Q: What chemical problem does this site on the DNA-packaging protein pose for a nanobody?

A: It mixes greasy and acidic side chains along a helical surface, with loops alongside. A binder has to cover the hydrophobic patches without stranding nearby charges away from water or a hydrogen-bond partner. All the structures and outcomes here are model predictions, untested by experiment.

Q: Here are the sequences, each numbered sequentially rather than by an antibody scheme.

Target: MDFLAKVKTALGITSDYMDDLLSVYIDEVKQYMLGAGVDPMVVESEKSTGCIIRGVADLWNYGKGDATLSPYFRERVVQLCREDA

Starting nanobody: QVQLVESGGGLVQAGGSLRLSCAASGSTSGILARGWYRQAPGKQRELVAAITSSGYIYYADSVKGRFTLSRDNAKNTVYLQMNSLKPEDTAVYYCNVTDDGEYWGQGTQVTVSS

This is the structural model for those sequences.
């Protein structure tokens, strides 16, 4: 599933010049979710959209200090571990 | 401001290896990512590999398993080790630093002959 457009809409990003970097952060969030035990088919499903958006928003913090994944994000990942695709 | 100095490009036979280096100098706070892009003649620039502020390393599918990105924070330098090179890897390779803006190196030519 291509999450880039949904992430850009949620973050209010209207230009294309950050698309490569946004895609890298989406990949980082997906890899975290897989490592935490989310089913690969669930990771790529619409069920993951909100979780992916939150994870990218958490990491998208240049110039503002250390980027960390929030407790809210981590709780959503736990919930997704119980989901079937 | 950030200045980026690239080195390590050249001509190599298919199957060979090259190591690119990118040393950064100047003020670099709030870095989102460091990495390498490439652009072949007549093609759009594409991201090859990047390391994020958290230390996550991304590779384009076309280079996974062949290229390795690393960094030396003490030298403020990132490296791209390119192994098992193919003619399709021929391009100008650009070092990039992204923070609240983008900074680019001058580009270094990599040519892979068959």
């Amino acid at each position: 599933m291509d999450f880039l457009a949904k992430v850009k809409t949620a973050l209010g990003i209207t230009s294309d010049y950050m698309d490569d970097l946004l895609s890298v952060y989406i990949d980082e969030v997906k890899q975290y979710m897989l490592g935490a035990g989310v089913d690969p088919m669930v990771v790529e499903s619409e069920k993951s959209t909100g979780c992916i958006i939150r994870g990218v928003a958490d990491l998208w913090n240049y110039g503002k200090g250390d980027a960390t994944l929030s407790p809210y994000f981590r709780e959503r990942v736990v919930q997704l571990c119980r989901e079937d695709a | 401001q950030v200045q980026l100095v690239e080195s390590g490009g050249g001509l190599v036979q298919a199957g060979g290896s090259l190591r690119l280096s990118c040393a950064a100098s100047g003020s670099t706070s709030g870095i989102l990512a460091r990495g390498w892009y490439r652009q072949a003649p007549g093609k759009q620039r594409e991201l090859v590999a990047a390391i994020t502020s958290s230390g996550y390393i991304y590779y384009a599918d076309s280079v996974k398993g062949r290229f390795t990105l690393s960094r030396d924070n003490a030298k403020n330098t990132v490296y791209l080790q390119m192994n098992s090179l193919k003619p399709e890897d021929t391009a100008v390779y650009y070092c990039n630093v992204t923070d609240d803006g983008e900074y680019w190196g001058q580009g270094t030519q990599v040519t892979v002959s068959s």

What does the first mutant, Y56L/D99G, do in CDR2 and CDR3?

A: Predicted affinity falls sharply. The binder's Tyr56 lies across the target's Val24, Asp27, Glu28 and Gln31 and hydrogen-bonds to Asp27, while Asp99 only grazes the target's Tyr62. The mutant has no reliable modelled pose. Leucine lacks both ring and hydroxyl, a plausible cause, though the two changes are not separated.

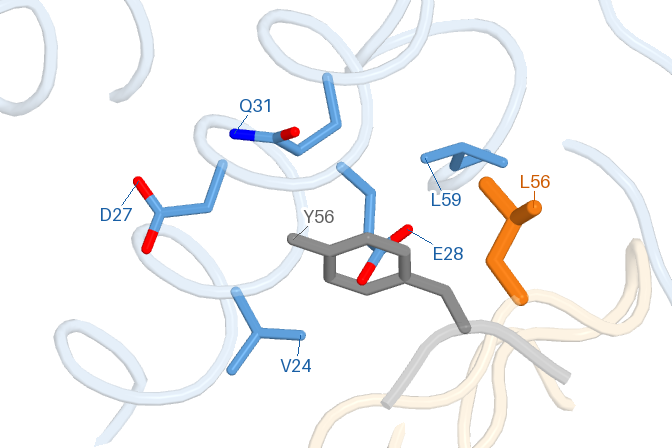
Y56L near target Val24, Asp27, Glu28 and Gln31, with the old side chain gray, the new one orange and target residues blue. The close-ups each come from a single predicted structure, whose polar contacts are dashed; some don't hold up in repeat predictions, and the text doesn't count them.

Q: And A33V/Y56T, which pairs CDR1 with CDR2?

A: It is far inferior to the start by the score, with no dependable placement. The binder's Ala33 rests against the target's Leu21, where valine might crowd. Threonine keeps a hydroxyl but is probably too short to stand in for Tyr56. Either change could be responsible.

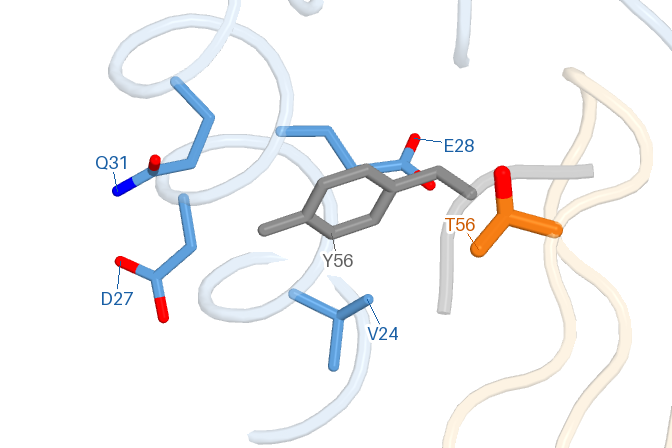
Y56T beside target Val24, Asp27, Glu28 and Gln31.

Q: What about Y58I alone, in CDR2?

A: Predicted affinity falls steeply. The binder's Tyr58 sits against the target's Val24, and the isoleucine mutant cannot be placed with confidence. Isoleucine might seem a natural partner for valine, so hydrophobicity alone is apparently not enough.

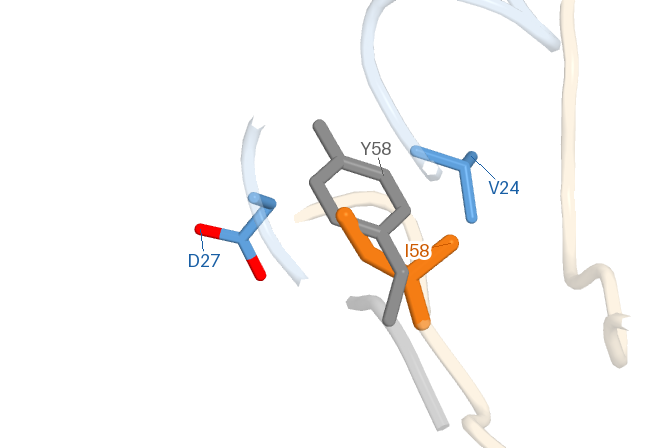
Y58I next to target Val24 and Asp27.

Q: How does Y56L/D99E compare with the start?

A: It is much inferior by the score, again without a trustworthy pose. This time the binder's position 99 keeps its charge. Since both Y56L mutants fare so poorly, suspicion falls on losing Tyr56 and its broad contact with the target helix.

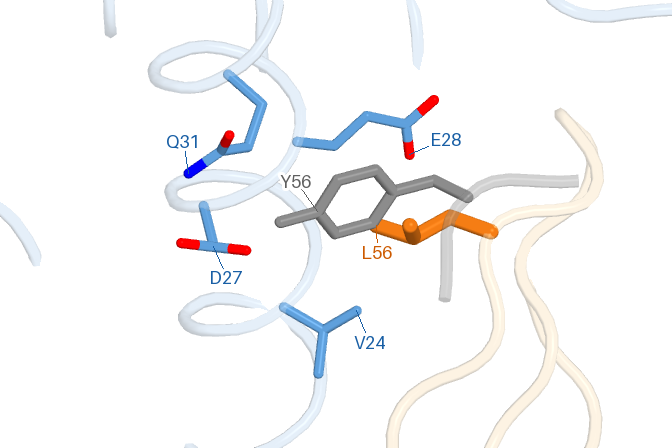
Y56L with target Val24, Asp27, Glu28 and Gln31.

Q: What happens with Y58R/D100S?

A: Predicted affinity falls. Arg58 keeps the contact with the target's Val24, adds Ser23 and forms a salt bridge with Asp27. In CDR3, position 100 trades a glancing touch on the target's Tyr62 for equally faint ones on Tyr17 and Met18. However, the binder's Tyr56 loses its hydrogen bond to Asp27, and framework Tyr37 loses contact with the target's Asp20. The salt bridge may simply displace an existing interaction.

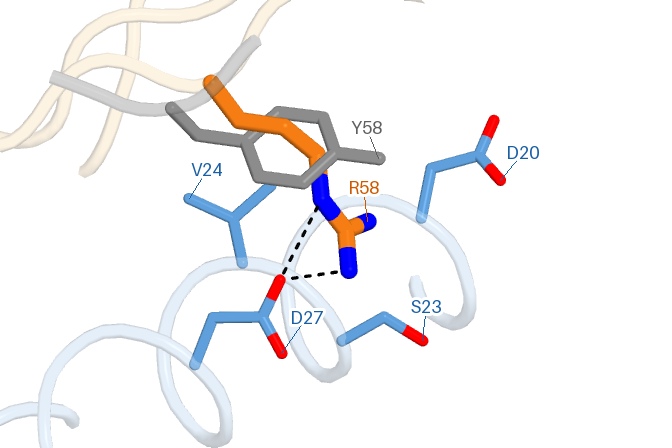
Y58R among target Asp20, Ser23, Val24 and Asp27.

Q: And D100S by itself?

A: Predicted affinity is essentially unchanged, so the start remains the best design so far. The binder's Asp100 only skims the target's Tyr62, and serine makes no consistent contact. That points to Y58R as the likelier cause of the previous loss.

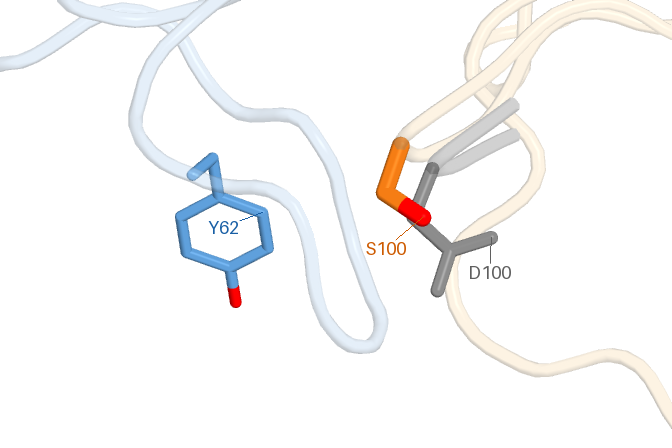
D100S and target Tyr62.

Q: What does Y58L give?

A: A large fall in predicted affinity. The tyrosine's contact with the target's Val24 gives way to no credible pose. Leucine branches farther from the backbone than isoleucine yet fares similarly, suggesting that this position needs a flat ring or a polar tip.

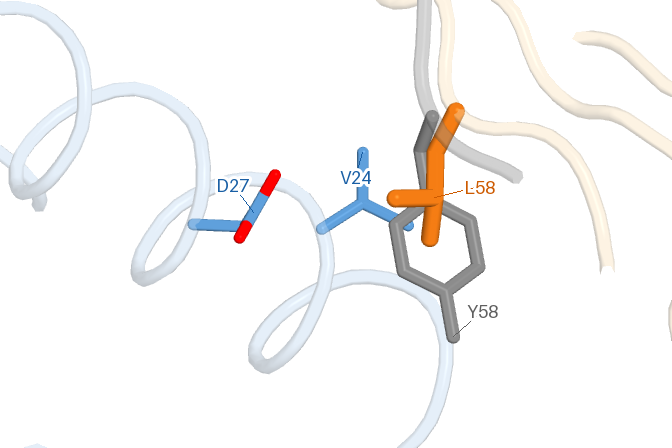
Y58L beside target Val24 and Asp27.

Q: What about L32K/G101E, in CDR1 and CDR3?

A: Predicted affinity rises, and this becomes the best design so far, with both changes carried forward. The binder's Leu32 touches the target's Leu21 and Tyr62, and its backbone hydrogen-bonds to Tyr25. Lys32 gives up the Tyr62 and Tyr25 interactions, keeps Leu21 and hydrogen-bonds to the backbone of the target's Trp60. Lysine plausibly suits this spot because its carbon chain can cover a leucine while its amine reaches a carbonyl.

Gly101 has no steady contact, Glu101 just brushes the target's Met18, and the binder's Thr98 loses touch with Leu21. The gain belongs to the pair.

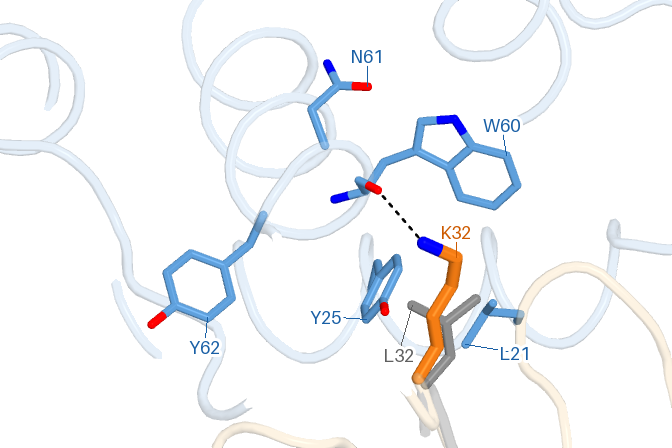
L32K near target Leu21, Tyr25, Trp60, Asn61 and Tyr62.

Q: On that background, how does Y56K do?

A: It is far inferior by the score, and no convincing pose emerges. Lysine might be expected to suit the target's Asp27 and Glu28, but charge apparently cannot replace the ring's broad contact and the hydroxyl's bond to Asp27. As a lone change, this is direct evidence that the binder's Tyr56 matters.

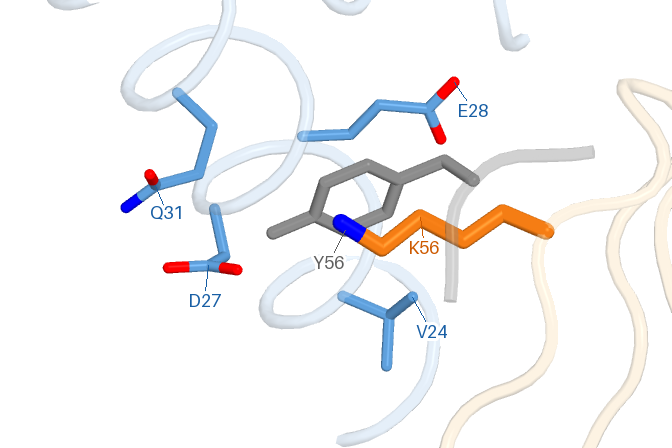
Y56K facing target Val24, Asp27, Glu28 and Gln31.

Q: And S53Y, also in CDR2?

A: Predicted affinity holds about level, and the change is not kept. The binder's Ser53 lies just within reach of the target's Gly65 and Ala67. Tyrosine settles against Leu59, Tyr62 and Ala67, and the backbone of the binder's Lys32 gains a hydrogen bond to the target's Tyr25. The contacts do not explain why this brings no benefit.

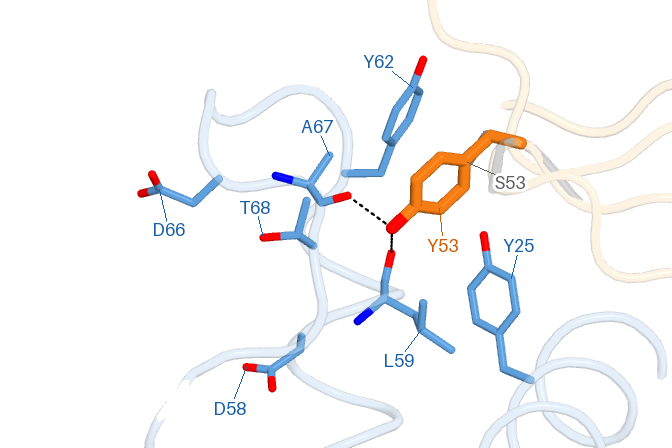
S53Y with surrounding target residues, including Leu59, Tyr62 and Ala67.

Q: What is the effect of Y58N?

A: Predicted affinity falls. In the best design so far, Tyr58 lies against the target's Val24 and Asp27. Asparagine retains Val24 and hydrogen-bonds to Asp27, but that probably does not repay the loss of the ring's larger surface.

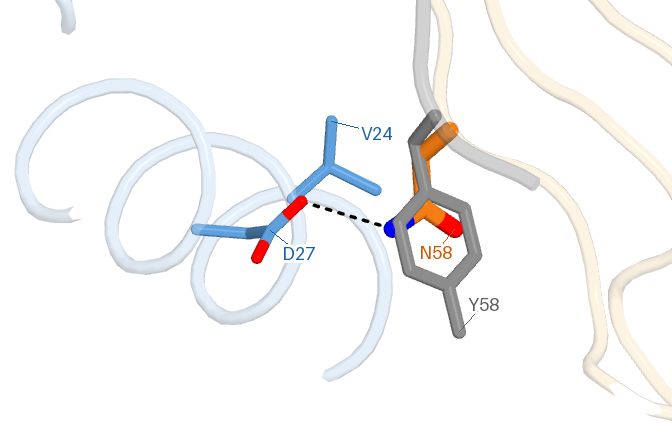
Y58N close to target Val24 and Asp27.

Q: What if K32E reverses the charge in CDR1?

A: That mutant is inferior by the score. Glu32 still touches the target's Leu21, and gains contact with Asn61 and Tyr62, hydrogen bonds to their backbones, and another to Tyr25. It loses lysine's bond to the Trp60 backbone, however. A carboxylate cannot donate to a carbonyl and may be costly to bury on an already acidic target.

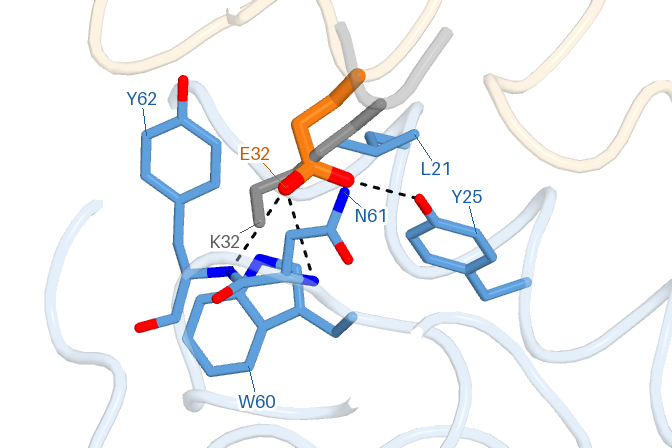
K32E among target Leu21, Tyr25, Trp60, Asn61 and Tyr62.

Q: How does S54H/Y56E fare in CDR2?

A: Predicted affinity falls a long way, and the binder's position becomes uncertain. Its Ser54 normally hydrogen-bonds to the target's Glu28, where histidine may be too bulky. Glu56 removes the ring and would put a negative charge beside the target's Asp27 and Glu28. Both changes could contribute.

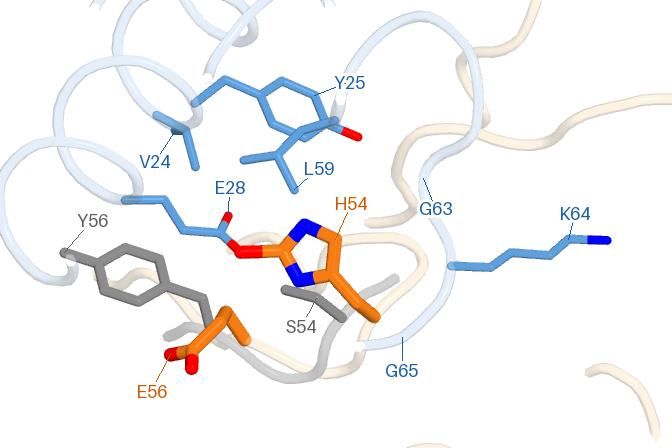
S54H and Y56E, with target residues including Val24, Tyr25 and Glu28.

Q: What about two tryptophans, K32W/D100W?

A: The result is far inferior by the score. Trp32 spreads over the target's Met18, Leu21, Trp60 and Gly63, with a backbone hydrogen bond to Tyr25. Trp100 replaces aspartate's faint contacts at the target's Tyr17 and Met18 with a backbone bond to Tyr17 and contact with Gly63. Lysine's bond to Trp60 disappears, as does the contact between the binder's Thr98 and Met18. The added bulk may disturb the fit, though neither change can be singled out.

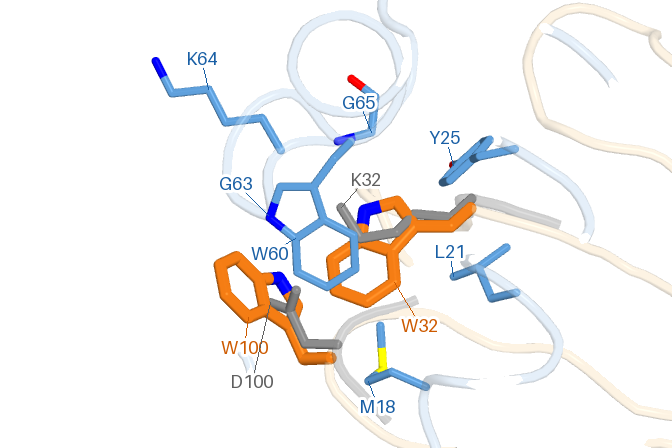
K32W and D100W near target Met18, Leu21, Tyr25, Trp60 and Gly63.

Q: And Y58R on its own?

A: Predicted affinity falls. Arginine keeps the target's Val24 but loses the tyrosine's contact with Asp27, and here it forms no salt bridge. The backbone of the binder's Asp100 gains a hydrogen bond to the target's Tyr17, apparently too little to compensate.

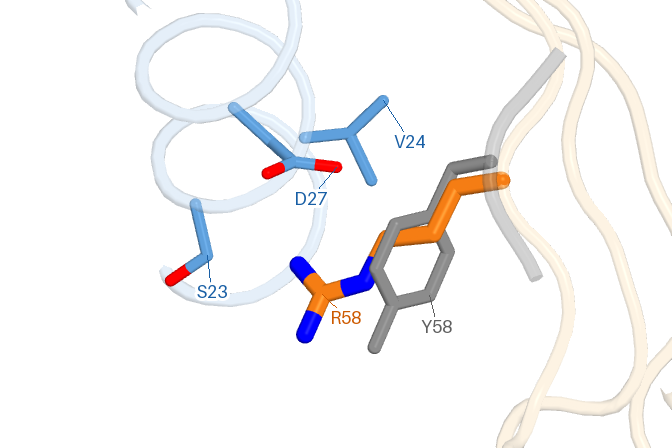
Y58R alongside target Ser23, Val24 and Asp27.

Q: What does E102Q do in CDR3?

A: It is superior by the score and becomes the best design so far. Glu102 makes only slight contact with the target's Tyr17. Gln102 nestles against Tyr17 and Met18, and hydrogen-bonds both through its own backbone to Tyr17 and to that residue's backbone. The binder's Glu101 also gains a hydrogen bond to Tyr17. A neutral amide can donate as well as accept, and removing a charge from this acidic CDR3 probably lets it approach more closely.

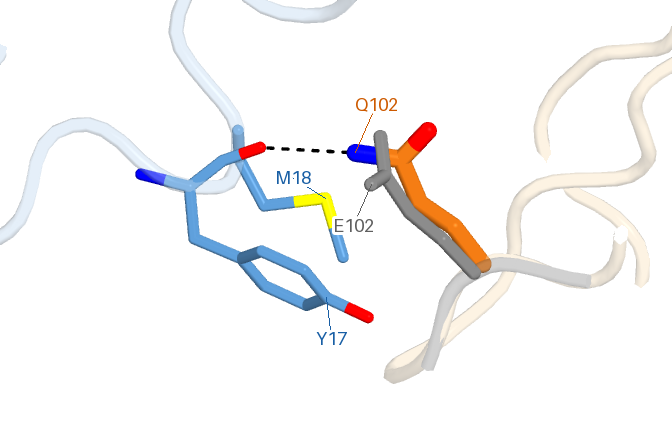
E102Q beside target Tyr17 and Met18.

Q: What happens with K32L/Q102E?

A: Predicted affinity falls heavily. Leu32 touches the target's Leu21 and Trp60 and bonds through its backbone to Tyr25, but loses lysine's Trp60 hydrogen bond and Lys64 contact. Glu102 keeps only a contact with the target's Tyr17, without the hydrogen bonds. The binder's Ala33 and Thr98 gain contact with Leu21, while its Tyr37 and Glu101 lose their bonds to the target's Asp20 and Tyr17, respectively. Glu101 is still present, so it evidently cannot sustain the gains alone.

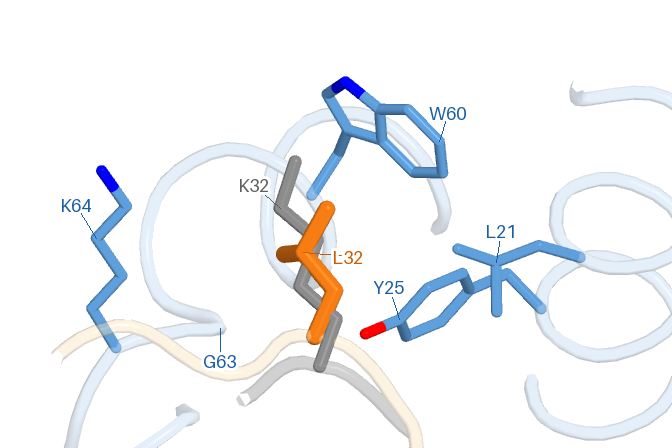
K32L near target Leu21, Tyr25, Trp60, Gly63 and Lys64.

Q: Which design is best overall?

A: The one carrying L32K/G101E/E102Q. Its predicted affinity is far above the start's, although the modelled interface is only moderately confident.

Final nanobody: QVQLVESGGGLVQAGGSLRLSCAASGSTSGIKARGWYRQAPGKQRELVAAITSSGYIYYADSVKGRFTLSRDNAKNTVYLQMNSLKPEDTAVYYCNVTDDEQYWGQGTQVTVSS

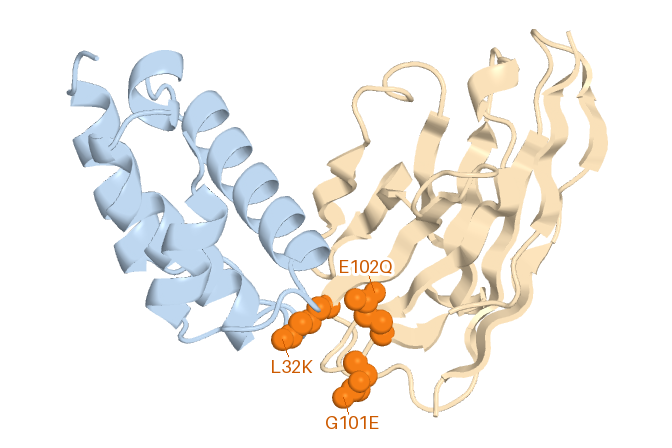
The whole final complex, with the target pale blue, the binder pale orange and side chains that differ from the start as orange spheres.

Q: So what does this target want from a binder?

A: The predictions favor tyrosines at binder positions 56 and 58, covering the target helix from Val24 to Gln31, with Tyr56 hydrogen-bonding to Asp27. At 32 they favor lysine, which lies against the target's Leu21 and bonds to the Trp60 backbone. At 102 they favor neutral glutamine against the target's Tyr17 and Met18, with Glu101 alongside, though its own contribution is not isolated.

In the final model, the binder's Thr52 and Ser54 also offer hydroxyls to the target's Glu28, framework Tyr37 and Leu47 meet Asp20, and Asp100 pairs with Lys64. These supporting roles are less well established, and on earlier backgrounds serine at 100 and tyrosine at 53 make little difference.

The predictions argue against replacing either CDR2 tyrosine, whether with an aliphatic, small polar or charged side chain. They also disfavor glutamate at 32 or 102, and tryptophans at 32 and 100 together. Extra contacts or an opposite charge are not enough when they cost a well-placed ring or hydrogen bond.